# Substitutions in a minibinder against a Klebsiella acyl-CoA synthetase

## The starting design and its site

The target is an acyl-CoA synthetase from Klebsiella pneumoniae, possibly a single domain of it, and the binder is a helical protein of 81 residues. All structures and outcomes here come from computation, with no affinity measured.

Target sequence: IIQGRMDDVMNIGGKRIATAEIENTLMGLEGVVEVVAAGTAHYLLGEIVALFVVTDIADPAQQAALKKNICARLVARCGRFAVPRRIHITSALPKTFSGKVMRRILA

Starting design: SMEVDKVEREVEKLYKKAKRLLKKYEKGELTDNEVIDIVWEADSLLEKYVRVMKKNYPDFTDEDLKKSRISEIYSLIGKMQ

Folding the sequences together gives this model.
Amino acid sequence: IIQGRMDDVMNIGGKRIATAEIENTLMGLEGVVEVVAAGTAHYLLGEIVALFVVTDIADPAQQAALKKNICARLVARCGRFAVPRRIHITSALPKTFSGKVMRRILA
Amino acid sequence: SMEVDKVEREVEKLYKKAKRLLKKYEKGELTDNEVIDIVWEADSLLEKYVRVMKKNYPDFTDEDLKKSRISEIYSLIGKMQ
């Protein structure tokens, strides 16, 4: 079974991981309505994991707790290298007319 | 300036923490939560460091950043993963 497109594979510190693997891992986590993973540039690390998370949680302290829970889930399931370095909380993701997420805009 | 001195002290503190955590990693004692915490601390401090340094030194470059103590913190964290 192929998850995502071939160009949706990130190279994080020499380890390859698909954006879909990260997204699927976070499926069903409390507080996560929707999530998109993308590779993005970091000043010092090259490509790193960035997440765009849709949540109904508005309280900043609860959002910080959500980010910690996300990191803990990813470390447990994918490994320490998969810790996202940027987590963007949003109420909605940009989508095409067909309902597909516009990943380029998010990166 | 005072803010440059402050952020450099924060970098030194985090560098010492990173060295301590690497020793824990080598002993098989480093927890996942400790890794998550230091990754977030480092990224937060990096954003602050770059902002402060560019404000106070308009000629501050990516090459200056790569030679800084904060870059060395990232090297240490990489060895824990």

Binder helix 2 supplies most of the interface. Its I36 and W40 rest against target C71, also reaching V75 and I87 respectively. Near its midpoint, D43 hydrogen-bonds to target H42 and forms a salt bridge with R85. Binder L30, D32, V35 and Q81 gather around target R80. On the opposite side, binder L46, V50, L65, S71 and Y74 cover the target's H42–L45 turn, which presents the hydrophobic Y43 and L44.

Each design is compared with the parent sequence, meaning the best design up to that point.

## The H42–L45 turn and the R80 edge

The L65R/Y74L design is predicted to bind much more weakly than the starting sequence. Binder L65 and Y74 both lie against target L44, with L65 also covering Y43 and Y74 reaching H42 and L45. The variant has no reliable modelled pose. Adding a charge and removing a ring may both hurt on this largely nonpolar patch.

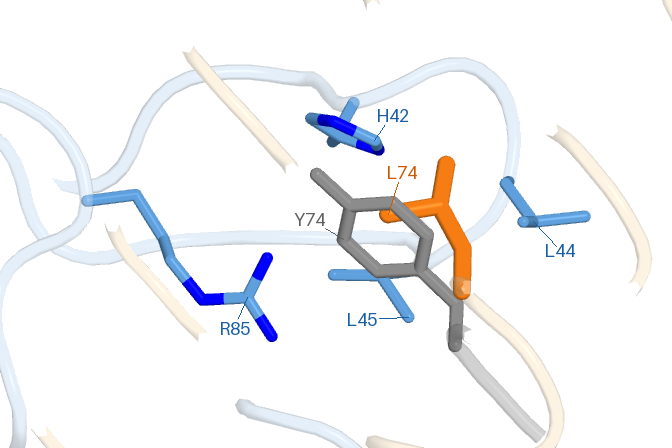
Y74L near target H42, L44, L45 and R85, with the old side chain in gray, the new one in orange and target residues in blue. Dashes in these pictures mark polar contacts in a single prediction; some don't hold up in repeat predictions, and the text doesn't count them.

With L30T/L46F, predicted binding is also far weaker. In the parent sequence, the backbone of L30 hydrogen-bonds to target R80, and L46 sits against target Y43 and L44. The variant cannot be placed with confidence. Threonine might reshape the binder loop or phenylalanine crowd the target turn, but their effects are not separated.

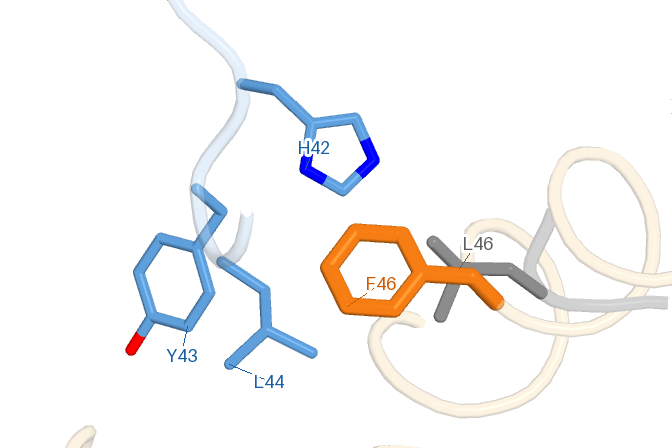
L46F beside target H42, Y43 and L44.

S71V/Q81G is predicted to bind more weakly. Valine keeps the contact that serine makes with target L44, but the terminal glycine only grazes target K15 and R80, where glutamine lies against R80. The L30 hydrogen bond and D32 salt bridge to that arginine disappear, as does the contact of W40 with target I87. A looser hold on R80 is a plausible cause, and the design is set aside.

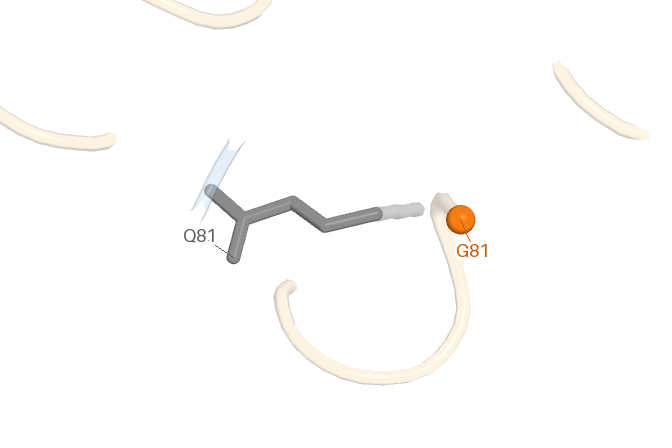
Q81G, with the old binder laid onto the new pose and no target residue close enough to draw.

L46G/Y74F leaves predicted binding about the same. Glycine gives up the leucine's packing and only brushes target Y43, while phenylalanine meets target H42, L44 and L45 as tyrosine does. Binder Q81 gains a hydrogen bond to the backbone of target R80 and a contact with F81, perhaps offsetting the loss. The starting design remains the parent sequence.

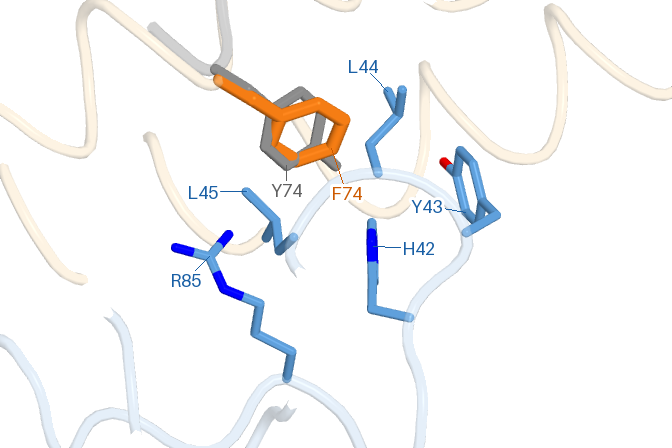
Y74F among target H42, Y43, L44, L45 and R85.

The single substitution V50I is predicted to bind more tightly. Both side chains lie on target Y43 from helix 2, so the partner is unchanged. The additional carbon of isoleucine may cover the aromatic ring more fully. This design becomes the parent sequence.

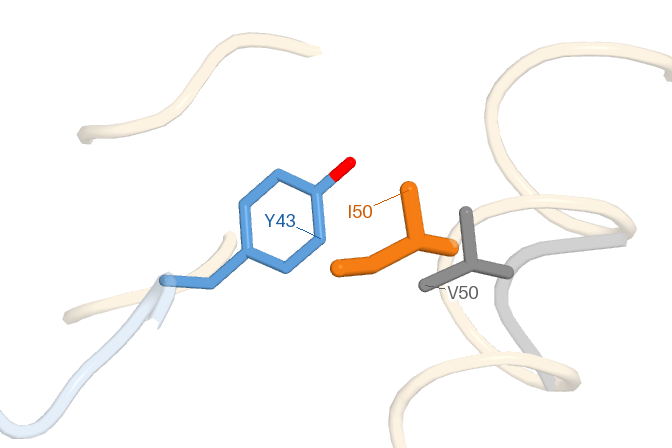
V50I next to target Y43.

## Helices 2 and 4 around target R85

D43Y/Y74W is predicted to bind much more weakly. In the parent sequence, D43 hydrogen-bonds to target H42 and pairs with both R85 and R86, while Y74 lies on the neighbouring turn. No dependable pose emerges for the variant. It removes the salt bridges and enlarges both side chains near target H42, which may overfill the site.

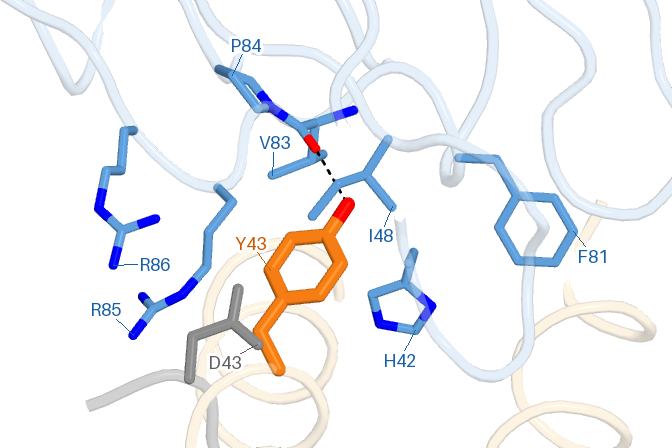
D43Y with target H42, I48, F81, V83, P84, R85 and R86.

For D43A/I50L, the prediction is weaker binding. Alanine scarcely reaches target R85 and supplies none of the aspartate's polar bonds, whereas leucine keeps the contact with target Y43. Binder W40 gains target R86 but loses K67 and a hydrogen bond to the P84 backbone. Removing the aspartate's interactions without replacing them is the likelier cost, although I50L may contribute.

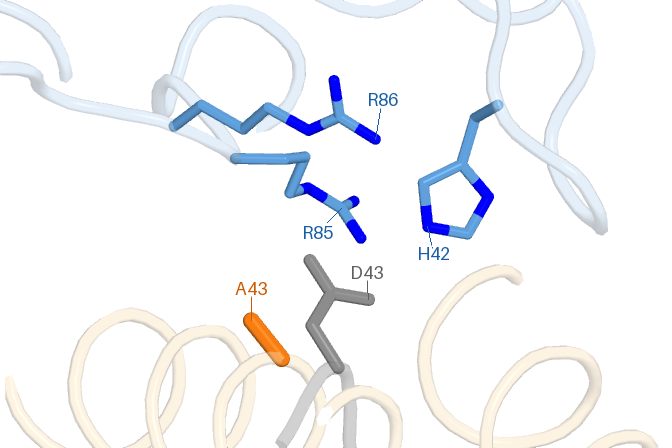
D43A facing target H42, R85 and R86.

Y25H/Y74H is predicted to bind more tightly. Position 25 is at the fringe of target R80 with either side chain. H74 retains target L44, gives up H42 and L45, and forms a hydrogen bond to R85, which an uncharged imidazole is suited to accept. Binder V39 also gains target V83, and Q81 gains F81 and the R80 backbone, while M80 loses its backbone bond to that arginine. The clearer local change is at position 74, but neither substitution is isolated, and both are carried forward.

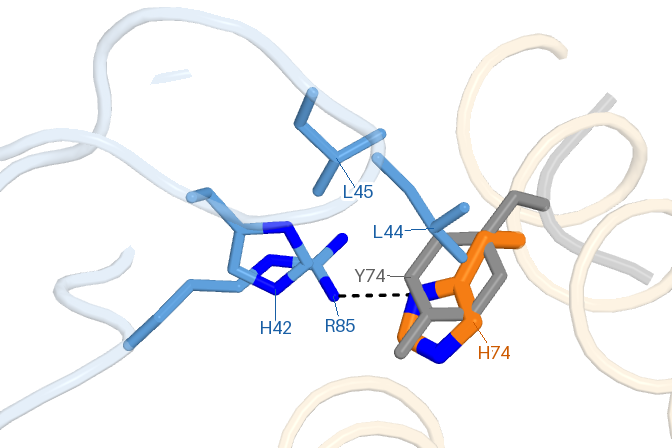
Y74H near target H42, L44, L45 and R85.

## Helix 2 and the target loop at Y43

Much weaker binding is predicted for L30I/L46N. I30 loses the backbone hydrogen bond to target R80, and N46 exchanges packing on target L44 for a hydrogen bond to Y43. Binder K66 and S71 also engage that tyrosine, but I50 leaves it, L65 leaves target L44 and D43 loses its bond to target H42. The new polar contacts appear to be poor compensation for disturbing both edges of the site.

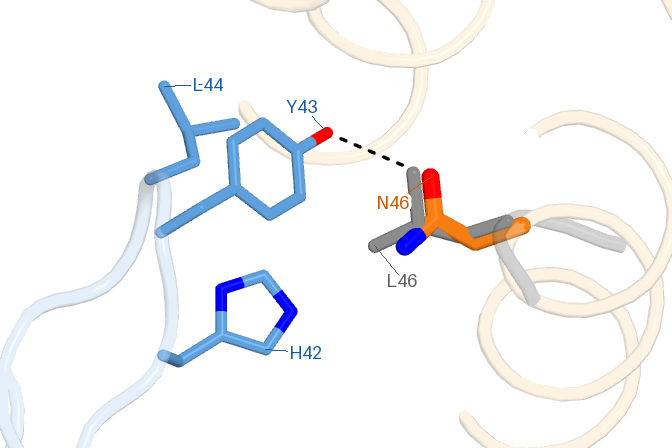
L46N beside target H42, Y43 and L44.

K54E makes no appreciable difference to predicted binding. Neither lysine nor glutamate holds a steady contact with the target from this part of helix 2, which probably explains why the charge reversal is tolerated. The parent sequence keeps K54.

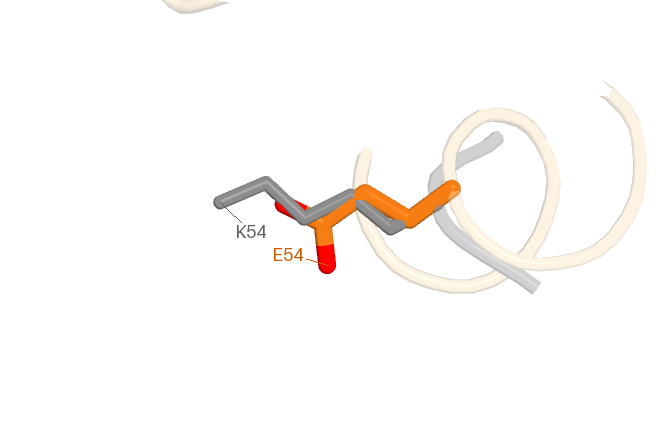
K54E, with no target residue near enough to be drawn.

The E47Y/H74F design is predicted to bind more weakly. Y47 trades a salt bridge with target R86 for packing on Y43. F74 lies against target H42, L44 and L45 but cannot reproduce the histidine's hydrogen bond to R85. Binder D43 also loses its pairing with target R86. Although binder H25 and M80 gain hydrogen bonds to target R80, the losses at R85 and R86 seem to weigh more.

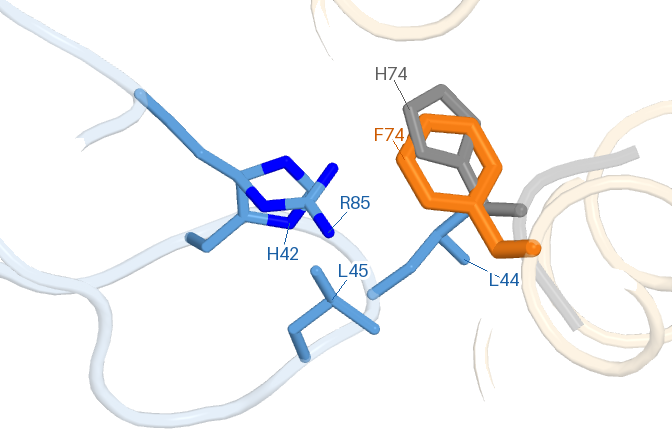
H74F among target H42, L44, L45 and R85.

## The surface between target H42 and R86

D43W/I77V is predicted to bind more tightly. Tryptophan gives up the salt bridges but spreads across target H42, L45, I48, R85 and R86, and hydrogen-bonds to the R85 backbone. A broad indole with an NH donor suits this mixture of nonpolar side chains and arginines. V77 loses the isoleucine's marginal contact with target R85.

Nearby, binder L46 and H74 gain target L45 and D62 reaches Y43, while I50 eases off Y43 and H74 releases L44 and R85. The contacts point to W43 as the likely source of the gain, and both substitutions enter the parent sequence.

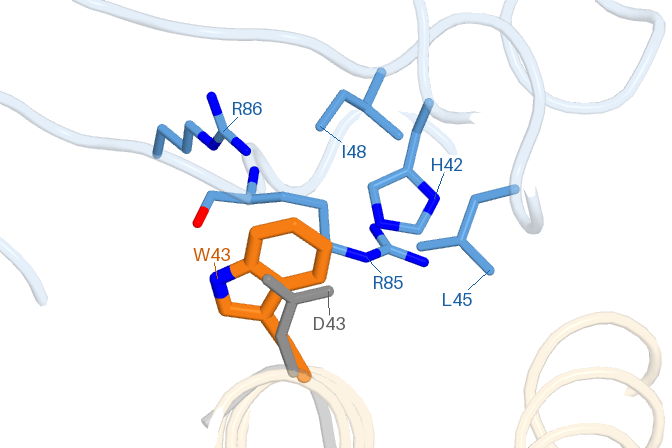
D43W against target H42, L45, I48, R85 and R86.

E8L/W43D is predicted to bind far more weakly. Position 8 has no lasting target contact in either form. Aspartate restores the hydrogen bond to target H42 and the salt bridges to R85 and R86, but does not reach L45 or I48. Binder I50 and H74 recover their earlier packing, while L46 loses target L45. Charge pairing appears to be worth less here than the coverage given by tryptophan.

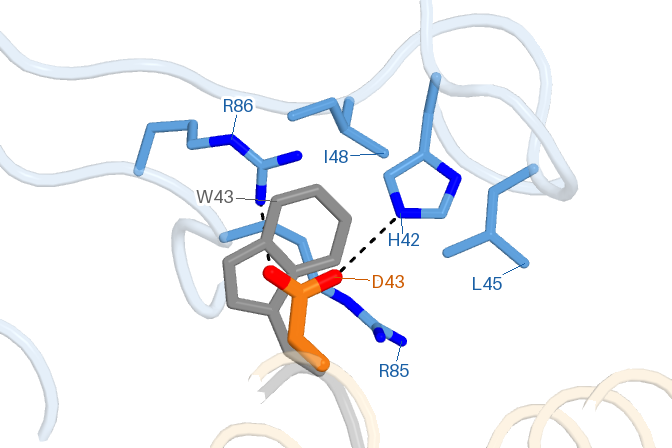
W43D with target H42, L45, I48, R85 and R86.

W43D/D64T also lowers predicted binding, though by less. Position 64 stays clear of the target, and D43 makes the same exchange of packing for salt bridges. Binder L46, D62 and Q81 lose target L45, Y43 and F81, respectively. A second decline with a different remote partner supports the importance of W43, although the contacts do not explain the difference in size.

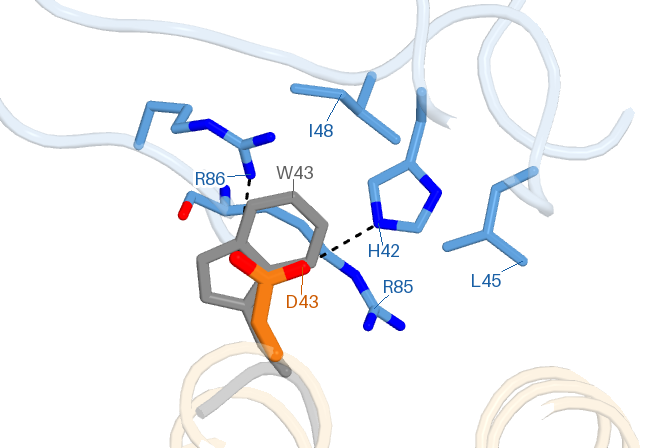
W43D shown against target H42, L45, I48, R85 and R86.

## Helix 2 along target R80 and R85

D32N on its own is predicted to bind more weakly. Asparagine still rests on target V75, but the salt bridge to R80 becomes a hydrogen bond, and binder L65 loses target L44. Because the two side chains are nearly the same shape, the result suggests that the negative charge itself matters. D32 is retained.

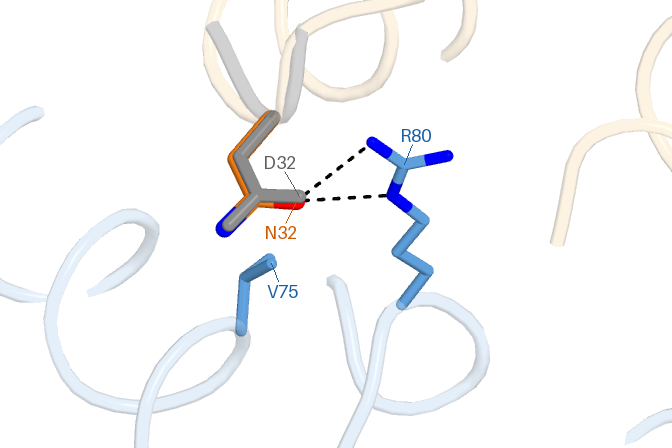
D32N near target V75 and R80.

The L30V/W43K design is predicted to bind much more weakly. The parent sequence uses the L30 backbone to hold target R80 and W43 to span H42 through R86, whereas the variant has no trustworthy pose. Lysine would bring a positive charge next to target R85 and R86. Valine, like the threonine and isoleucine tried at position 30, branches close to the backbone and may distort the loop.

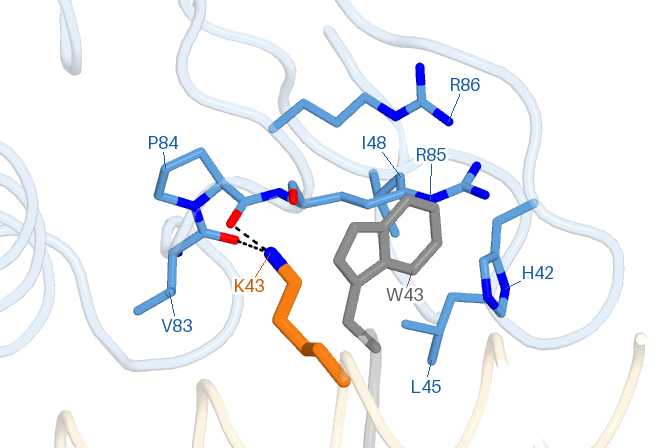
W43K with target H42, L45, I48, V83, P84, R85 and R86.

W43L alone causes a large drop in predicted binding. The variant cannot be positioned reliably, so its contacts are unknown. Leucine lacks both the broad ring and the donor that bonds to the backbone of target R85. Hydrophobicity alone thus seems insufficient at this position.

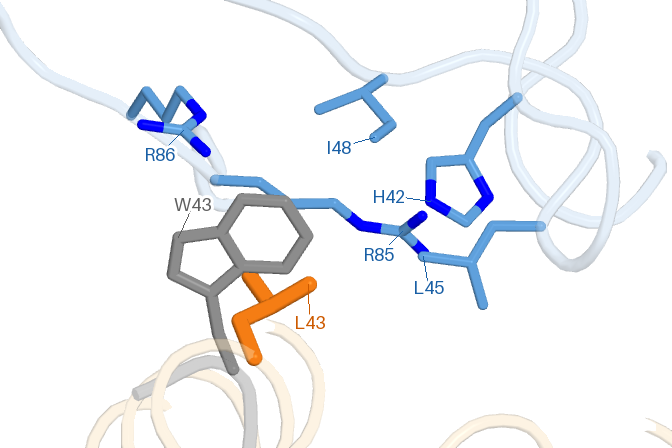
W43L facing target H42, L45, I48, R85 and R86.

## The flanks of the interface

With I50V/M80N, binding is predicted to be far weaker, and the pose is uncertain. In the parent sequence, I50 only skims target Y43 and M80 only skims target R80, so these contacts do not account for so large a change. The direction agrees with the earlier preference for isoleucine at position 50, but asparagine, a poor helix former, might also unsettle helix 4.

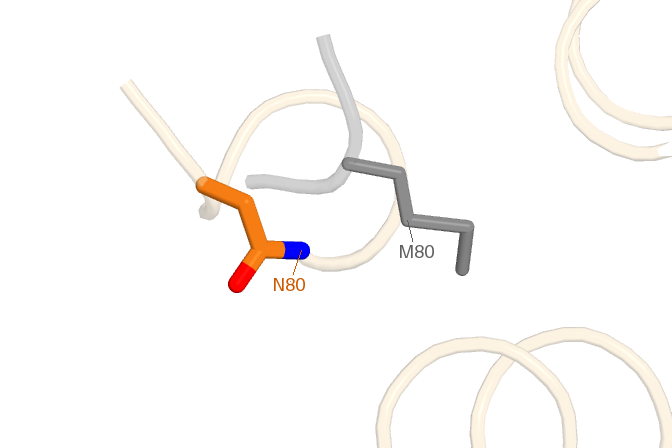
M80N, with the variant laid onto the earlier design's pose and no target residue close enough to draw.

I36L/L65R is predicted to bind much more weakly as well. The parent's I36 fits against target C71 and V75, and its L65 against Y43 and L44, but the variant finds no convincing pose. Both designs containing R65 fare badly, consistent with a charge being unwelcome on the turn, although the altered branching at position 36 could contribute.

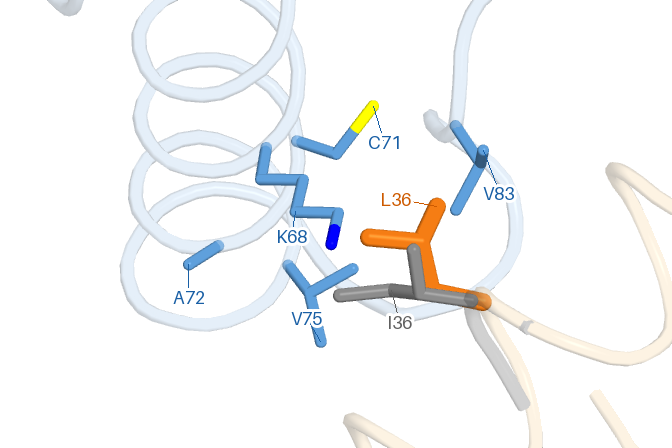
I36L near target K68, C71, A72, V75 and V83, with the variant laid onto the earlier design's pose.

## The resulting interface

The best design overall is the one obtained with D43W/I77V, which carries Y25H/D43W/V50I/Y74H/I77V relative to the start. It is predicted to bind much more tightly than the starting design, and its interface is modelled with confidence.

Final design: SMEVDKVEREVEKLYKKAKRLLKKHEKGELTDNEVIDIVWEAWSLLEKYIRVMKKNYPDFTDEDLKKSRISEIHSLVGKMQ

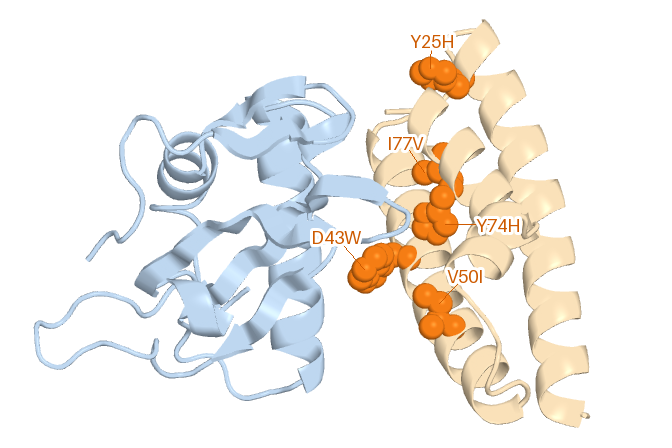
The whole final complex, with the target in pale blue, the binder in pale orange and the side chains that differ from the start as orange spheres.

At the centre of this site, the predictions favor tryptophan at binder position 43, covering target H42, L45, I48, R85 and R86 and bonding to the R85 backbone. Aspartate is a weaker alternative, and leucine is strongly disfavored. Designs with alanine, lysine or tyrosine there also decline, though each has a second substitution. At target R80, the predictions favor a negative charge at binder position 32, supported by the L30 backbone and Q81.

The favored design keeps nonpolar I36, V39 and W40 against target C71, V75, V83 and I87. Around the target's H42–L45 turn, it uses leucine at 46 and 65, isoleucine at 50 and histidine at 74, while position 54 tolerates either charge. On the less certain evidence of paired substitutions, the predictions argue against arginine at 65, phenylalanine or asparagine at 46, glycine at 81 and β-branched side chains at 30.